# Fitting a minibinder to the β-sheet of RNA-binding protein 39

A phenylalanine lies exposed on the β-sheet of this domain of human RNA-binding protein 39, with a methionine, an isoleucine and a tyrosine nearby and charged residues around the rim. A 70-residue helical minibinder is modelled against this face.

Target: MIDNLTPEERDARTVFCMQLAARIRPRDLEEFFSTVGKVRDVRMISDRNSRRSKGIAYVEFVDVSSVPLAIGLTGQRVLGVPIIVQASQAEKNRAAA

Starting binder: SIIERIRNAKSPEEALEIFKRYLADDEEDDDEDPEDVLHALFDALSPDERELRFEAMRLFRAYELKKAAQ

Folding the sequences together gives this model.
């Protein structure tokens, strides 16, 4: 049971997704990312003022360990479109040092 | 509107600064949904400006998580 995660802890568990297919659904992302860890939430960014979606979303994992694994999925196709995945925080600096 | 100000920015860095200030001001009379403003910023940034796009997403995520914690 996960209680009272701070904003920083939630952000550390979040990846950004860009270049998403226009028809993508939260379920598509959840299923795709479930291969690297349990997904807590999918936040689709929608635009009511533009007909051109930029295909962006946040995916929050239950465990922080899923984030580097998710980044490794960059370039794989979801609904035929290669996805870009990046960490929300600069966690790469701590891991890559 | 904030969206038009972003679209009329003279540089990608200016567009991002306008967005950053918009999020910080938390204006009550703004009819624009911050999510729609993020999309407008992404339209103003070219695909090659991935670092600025990531910074925009980082600013927006921090804003959302702070709001959720209130």
């Amino acid at each position: 049971m996960i209680d009272n995660l701070t904003p920083e802890e939630r952000d550390a568990r979040t990846v950004f997704c860009m270049q998403l297919a226009a028809r993508i659904r939260p379920r598509d992302l959840e299923e795709f990312f479930s291969t690297v860890g349990k997904v807590r939430d999918v936040r689709m960014i929608s635009d009511r003022n533009s007909r051109r979606s930029k295909g962006i979303a946040y995916v929050e994992f239950v465990d922080v360990s899923s984030v580097p694994l998710a980044i490794g999925l960059t370039g794989q196709r979801v609904l035929g479109v290669p996805i870009i995945v990046q960490a929300s925080q600069a966690e790469k600096n701590r891991a890559a040092a | 509107s904030i969206i038009e100000r972003i679209r009329n920015a003279k540089s990608p860095e200016e567009a991002l600064e306008i967005f950053k200030r918009y999020l910080a001001d938390d204006e009550e009379d703004d009819d624009e949904d911050p999510e729609d403003v993020l999309h407008a910023l992404f339209d103003a940034l070219s695909p090659d400006e991935r670092e600025l796009r990531f910074e925009a997403m980082r600013l927006f995520r921090a804003y959302e998580l702070k709001k959720a914690a209130q």

That phenylalanine is target Phe16, and its neighbours are Met18, Ile56 and Tyr58. The binder covers them with helices 3 and 4, and each step alters the best binder so far, the current lead. Every structure here is a prediction, and every effect comes from comparing predicted interfaces, not from measurement.

## Step 1: Leu38→Phe and Ala62→Arg

Binder Leu38, in helix 3, rests on target Ile56, while Ala62, in helix 4, has no steady partner. Computed binding goes up, and the pair becomes the current lead. Phe38 keeps the Ile56 contact, and Arg62 forms a salt bridge with target Asp11. Either the larger hydrophobic surface or the new charge pair could be responsible.

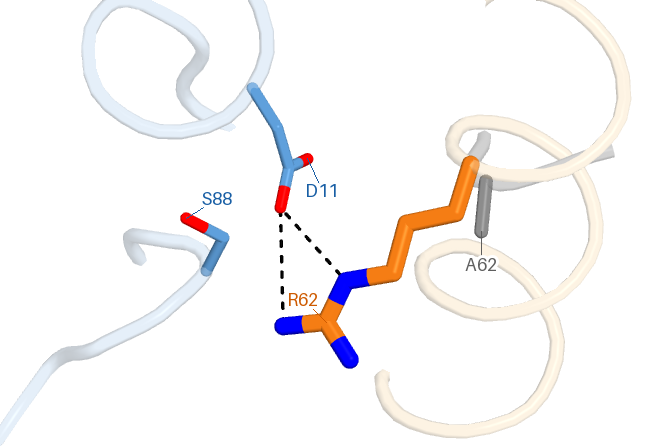
Ala62→Arg near target Asp11 and Ser88, with the old side chain gray, the new one orange and target residues blue. The close-ups each come from a single predicted structure, whose polar contacts are dashed; the text follows the consensus of the predictions, so the two can differ.

## Step 2: Arg61→His

In helix 4, binder Arg61 hydrogen-bonds to target Thr14 and Tyr58, touches Phe16 and pairs with Glu60, despite the like charge of Arg10 nearby. With histidine, computed binding goes down, so arginine stays. His61 hydrogen-bonds to target Asp11 but loses the original polar contacts, probably because it is shorter and mostly uncharged.

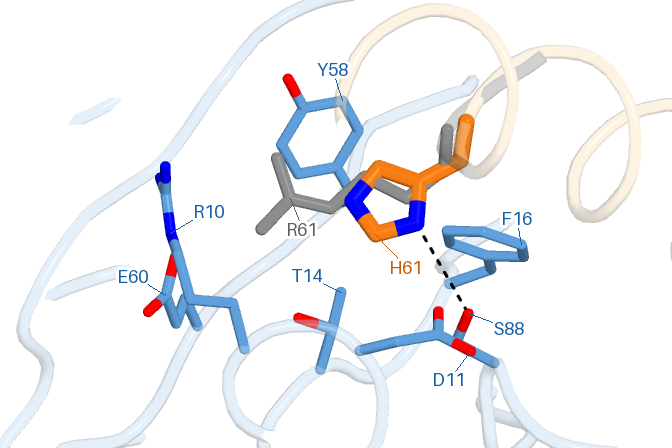
Arg61→His among target Asp11, Thr14, Tyr58 and Glu60.

## Step 3: Arg62→Thr and Leu65→Met

Binder Arg62 pairs with target Asp11, and Leu65, a turn further along, nestles against Pro7, Arg10 and Asp11 of a target helix. Computed binding goes down, and neither substitution is kept. Thr62 finds no steady partner and Met65 touches only Pro7, so either loss could matter.

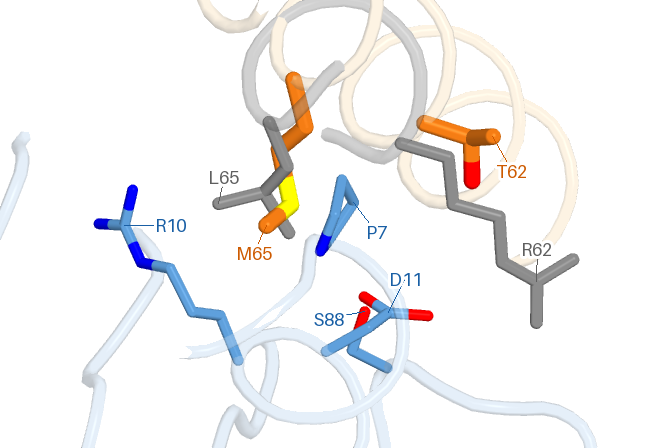
Arg62→Thr and Leu65→Met beside target Pro7, Arg10 and Asp11.

## Step 4: Leu65→Phe and Ala69→Leu

Binder Leu65 covers target Pro7, Arg10 and Asp11, and Ala69, near the C-terminus, also touches Pro7. Enlarging both sends computed binding sharply down, and the lead stands. Phe65 loses Asp11, and Leu69 makes no lasting contact. The added bulk may keep this end of the helix from settling against the target.

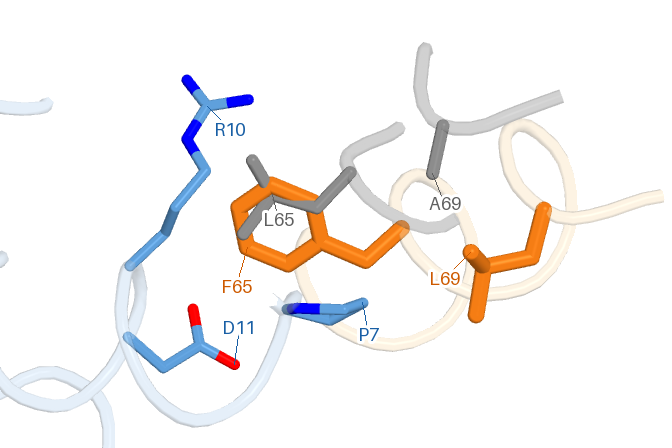
Leu65→Phe and Ala69→Leu near target Pro7, Arg10 and Asp11.

## Step 5: Asp43→Glu and Met57→Phe

Binder Asp43, in helix 3, pairs with target Lys54 close to Asp47, while Met57, in helix 4, lies over target Phe16, Met18 and Ile56. Computed binding goes down, and both are dropped. Glu43 keeps the salt bridge and Phe57 adds target Ile45 and Ala57, but binder His39 and Phe42 lose touch with Lys54. Perhaps the rigid ring displaces helix 3, though the two substitutions cannot be separated.

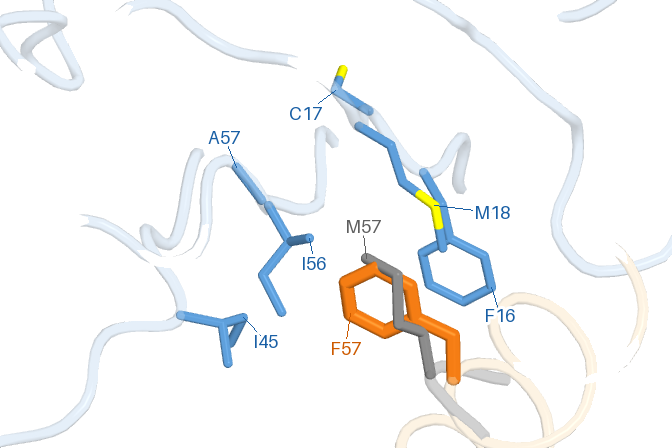
Met57→Phe over target Phe16, Met18, Ile45, Ile56 and Ala57.

## Step 6: Phe54→Tyr

Binder Phe54, in helix 4, sits against target Phe16, Met18, Ile84 and Gln86. With a hydroxyl added, computed binding goes up, and Tyr54 joins the lead. The ring gives up Ile84 and shows no hydrogen bond of its own, but binder Met57 and Phe60 now engage target Tyr58. The benefit may lie in a subtle reseating of the helix.

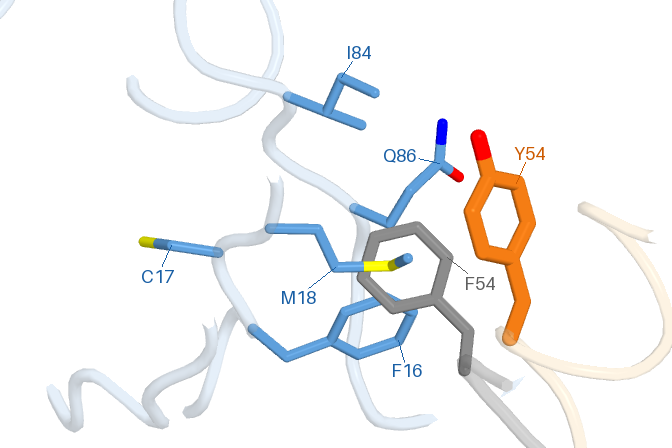
Phe54→Tyr beside target Phe16, Met18, Ile84 and Gln86.

## Step 7: Arg61→His

In the current lead, binder Arg61 hydrogen-bonds to target Thr14, leans on Tyr58 and pairs with Glu60. Computed binding goes down steeply with histidine, which is rejected. The ring touches target Asp11, Thr14, Phe16 and Tyr58 without a hydrogen bond or salt bridge, suggesting that packing cannot replace those interactions.

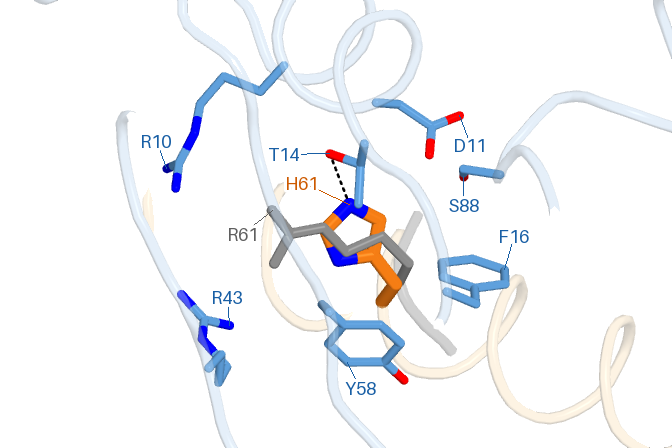
Arg61→His with target Asp11, Thr14, Phe16 and Tyr58.

## Step 8: Leu65→Tyr

Binder Leu65, against target Pro7, Arg10 and Asp11, now changes alone. The result is a large step down in computed binding, so leucine remains. Tyr65 keeps all three contacts, reaches target Glu60 and hydrogen-bonds to Thr14. However, binder Arg61 loses its own bond to Thr14 and shifts toward target Arg43. The tyrosine seems to win its contacts by evicting a more useful neighbour.

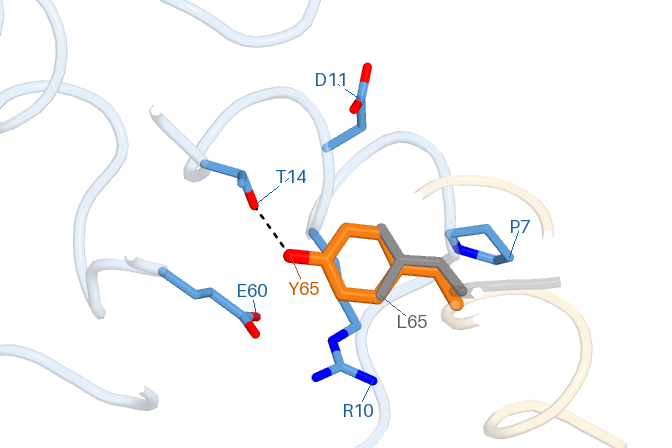
Leu65→Tyr among target Pro7, Arg10, Asp11, Thr14 and Glu60.

## Step 9: Arg61→Lys

Lysine retains the positive charge of binder Arg61, the partner of target Thr14, Tyr58 and Glu60. Computed binding goes far down, and the lead is unchanged. Lys61 lies along target Thr14, Phe16 and Tyr58 but makes neither the hydrogen bond nor the salt bridge. The site apparently needs the reach and multiple donors of a guanidinium group.

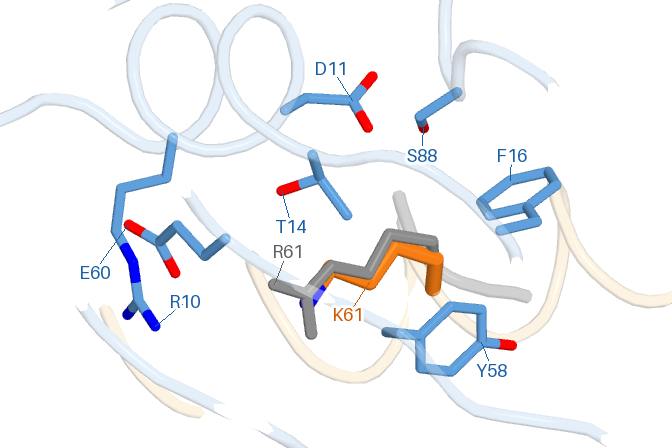
Arg61→Lys near target Thr14, Phe16, Tyr58 and Glu60.

## Step 10: Tyr54→Ile

Binder Tyr54 covers target Phe16, Met18 and Gln86. Isoleucine takes computed binding down and is not kept. It touches the same three residues, but binder Phe42 and Arg53 lose target Met18. A short, branched side chain probably supports the surrounding packing less well than the ring.

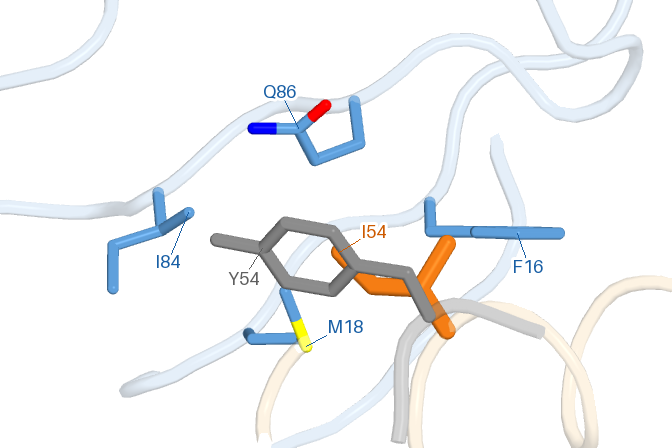
Tyr54→Ile against target Phe16, Met18 and Gln86.

## Step 11: Arg61→Asn

A small neutral amide replaces binder Arg61 and its links to target Thr14, Tyr58 and Glu60. Computed binding goes down heavily, and arginine is retained. Asn61 still touches Tyr58 and hydrogen-bonds to target Asp11, Arg43 and Ser88, while binder Glu35 loses its salt bridge to Arg43. These new bonds appear to be poor compensation for the Thr14 and Glu60 interactions.

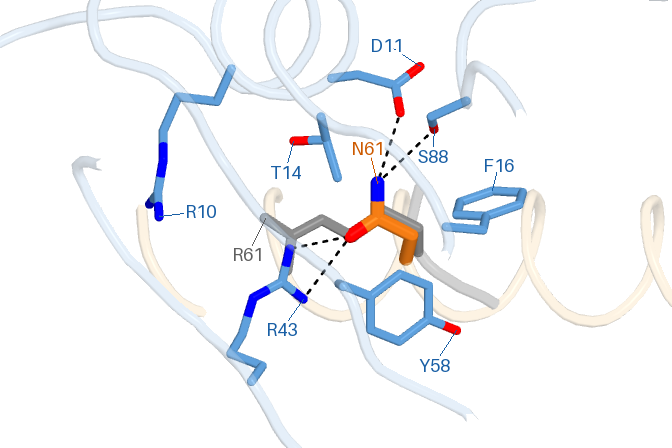
Arg61→Asn among target Asp11, Arg43, Tyr58 and Ser88.

## Step 12: Glu35→Arg and Lys66→Ala

Binder Glu35, in helix 3, pairs with target Arg43, and Lys66, in helix 4, rests on target Pro7. Computed binding goes down a long way, and both are discarded. Arg35 hydrogen-bonds to the backbone of target Ser46, while Ala66 only grazes Pro7. Reversing the charge beside Arg43 is the likelier culprit, but it is not tested alone.

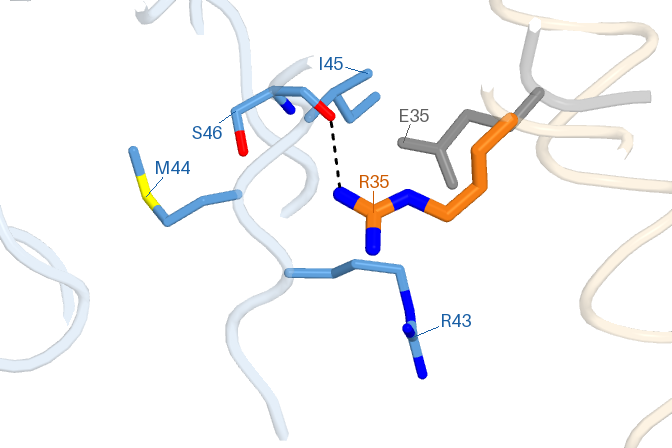
Glu35→Arg beside target Arg43, Ile45 and Ser46.

## Step 13: Tyr54→Gln

A flexible polar side chain replaces binder Tyr54 over target Phe16, Met18 and Gln86. Computed binding goes down markedly, so tyrosine stays. Gln54 merely brushes Phe16 and Gln86, and neighbouring binder residues lose contacts with Met18 and Phe16. An amide probably leaves this hydrophobic patch poorly covered.

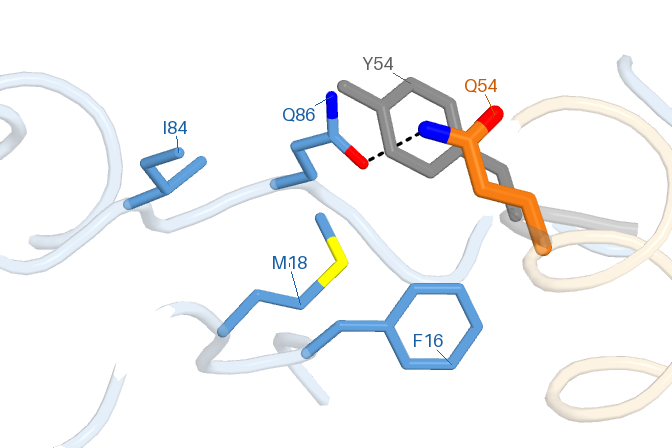
Tyr54→Gln near target Phe16, Met18 and Gln86.

## Step 14: Tyr54→Phe and Arg58→Gly

Binder Tyr54 lies on target Phe16, Met18 and Gln86. A turn away, binder Arg58 touches target Phe16 and Ser88 and hydrogen-bonds to the backbone of Ala87 and Ser88. Computed binding holds about level, and the current lead is kept. Gly58 makes almost no contact, while Phe54 regains target Ile84 and binder Phe42 regains target Lys54. Those gains may offset the losses, but the contacts do not fully explain the tolerance.

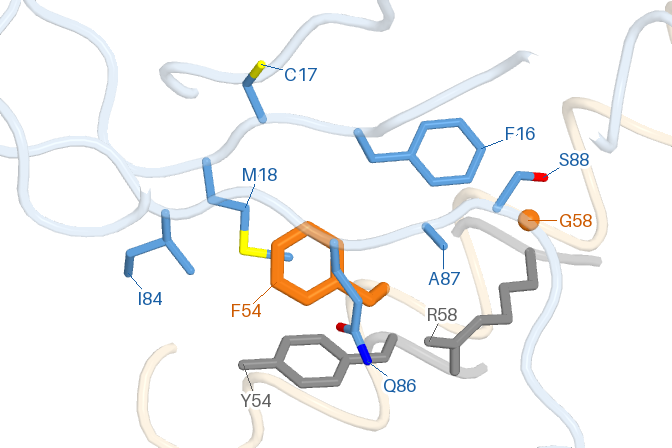
Tyr54→Phe and Arg58→Gly with target Phe16, Ile84, Ala87 and Ser88.

## Step 15: His39→Val

Binder His39, in helix 3, touches target Ser46 and Lys54 and hydrogen-bonds to the Ser46 backbone. Computed binding goes up, and Val39 enters the lead. Valine touches only Lys54, but binder Glu35 takes over the bond to Ser46 and binder Phe60 reaches target Ile45. The smaller side chain may let its neighbours fit the target loop better.

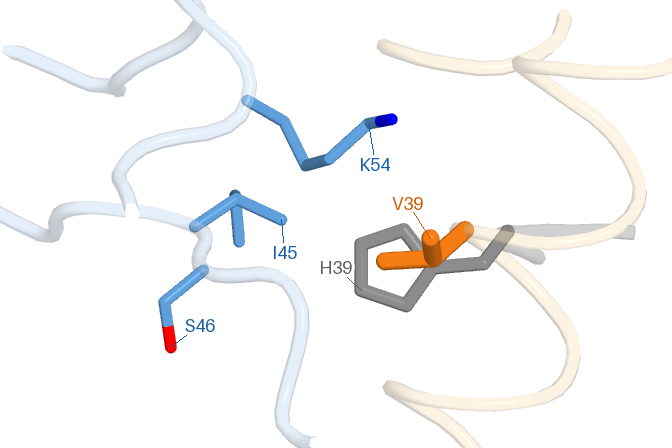
His39→Val beside target Ile45, Ser46 and Lys54.

## Step 16: Asp33→Glu

Binder Asp33, in the loop before helix 3, forms a salt bridge with target Arg48. Computed binding is essentially unchanged, so aspartate stays. Glu33 scarcely meets Arg48, which suggests that this peripheral pair adds little, perhaps because binder Asp36 can also serve that arginine.

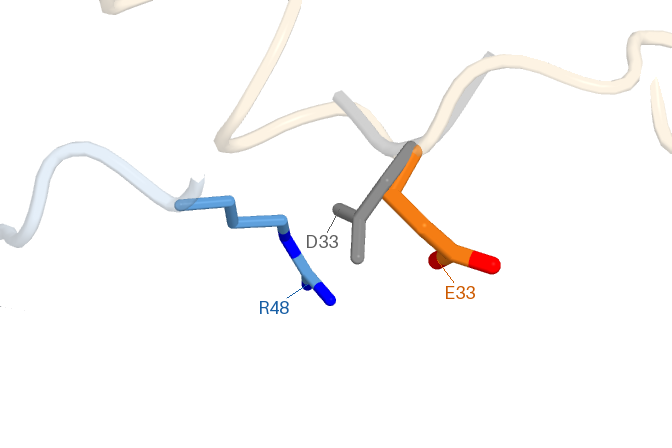
Asp33→Glu near target Arg48.

## Step 17: Tyr54→Phe

Binder Tyr54, still over target Phe16, Met18 and Gln86, loses its hydroxyl, this time with Arg58 in place. Computed binding goes down, and Tyr54 is kept. Phe54 touches the same residues, but binder Arg58 loses its bonds to the backbone of target Ala87 and Ser88, and binder Glu35 its bond to Ser46. As in step 6, the hydroxyl seems to act indirectly.

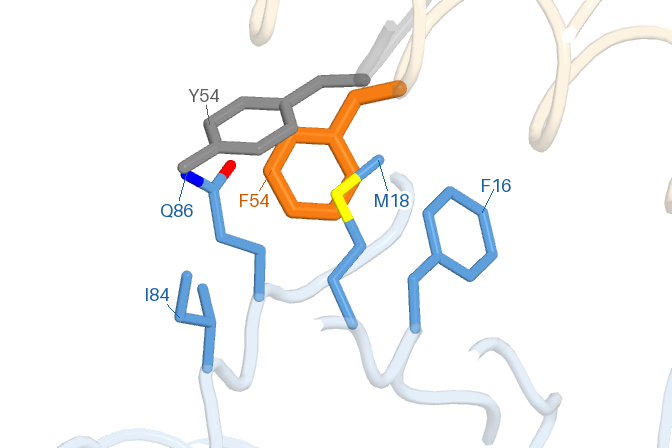
Tyr54→Phe against target Phe16, Met18 and Gln86.

## Step 18: Glu64→Leu and Leu65→Val

In helix 4, binder Glu64 pairs with target Arg43, and Leu65 meets target Pro7, Arg10 and Asp11. Together the substitutions bring computed binding down, and neither is carried forward. Leu64 leans on target Arg43 and Tyr58 but cannot form a salt bridge, and Val65 no longer reaches Asp11. Either loss could account for the decline.

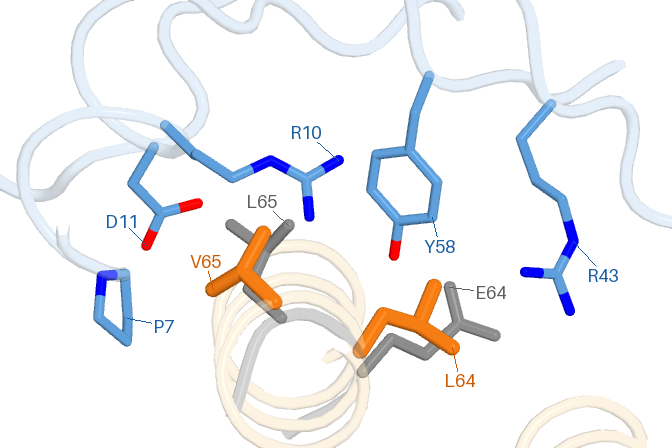
Glu64→Leu and Leu65→Val with target Pro7, Arg10, Asp11, Arg43 and Tyr58.

## Step 19: Phe42→Val

From helix 3, binder Phe42 spans target Met18 and Ile56. Computed binding goes down with valine, and the lead stands. Val42 reaches only Ile56, and binder Arg53 also loses Met18. Binder Tyr54 gains hydrogen bonds to the backbone of target Ala87, Ser88 and Ala90, but these apparently do not repay the lost hydrophobic cover.

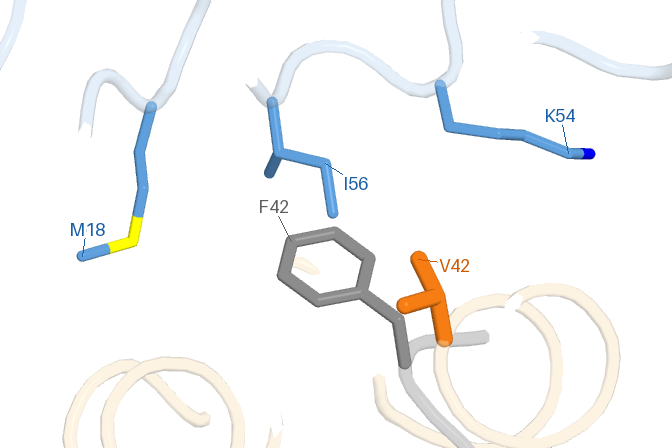
Phe42→Val near target Met18, Lys54 and Ile56.

## What this target wants

The best design is the lead from step 15, carrying Leu38→Phe, His39→Val, Phe54→Tyr and Ala62→Arg. Its computed binding is far above that of the starting binder, and its interface is predicted with confidence.

Final binder: SIIERIRNAKSPEEALEIFKRYLADDEEDDDEDPEDVFVALFDALSPDERELRYEAMRLFRRYELKKAAQ

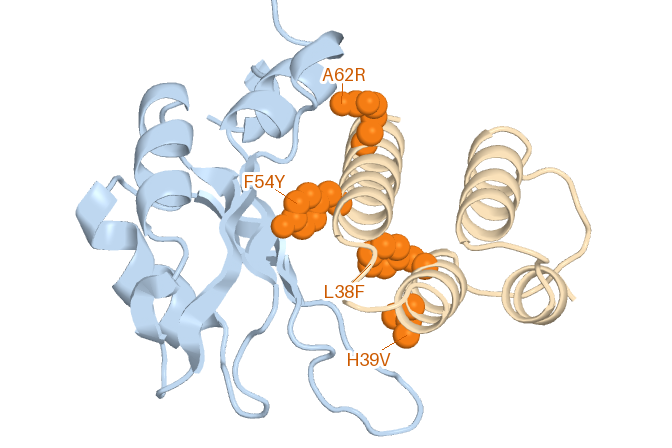
The whole final complex, with the target pale blue, the binder pale orange and the side chains that differ from the start as orange spheres.

The predictions favor broad hydrophobic cover over target Phe16, Met18, Ile45, Ile56 and Tyr58, supplied by binder Phe38, Phe42, Tyr54, Met57 and Phe60. Position 54 does best with tyrosine and worst with glutamine, and position 42 prefers its ring to valine. At the edge, position 39 prefers a compact valine to histidine.

The clearest predicted requirement is binder Arg61, bonded to target Thr14 and Glu60; histidine, lysine and asparagine all fall short. Beside it, leucine suits position 65, where every design with a replacement fares worse, especially those with aromatic rings.

Around the rim, the models favor keeping binder Glu35 and Glu64 opposite target Arg43, although both were changed only in pairs. Binder Asp33 and Arg58 look more negotiable, and Arg62 has no steady contact in the final model. The substitutions to avoid are those that reverse a paired charge, uncover the hydrophobic patch or add contacts at the expense of Arg61.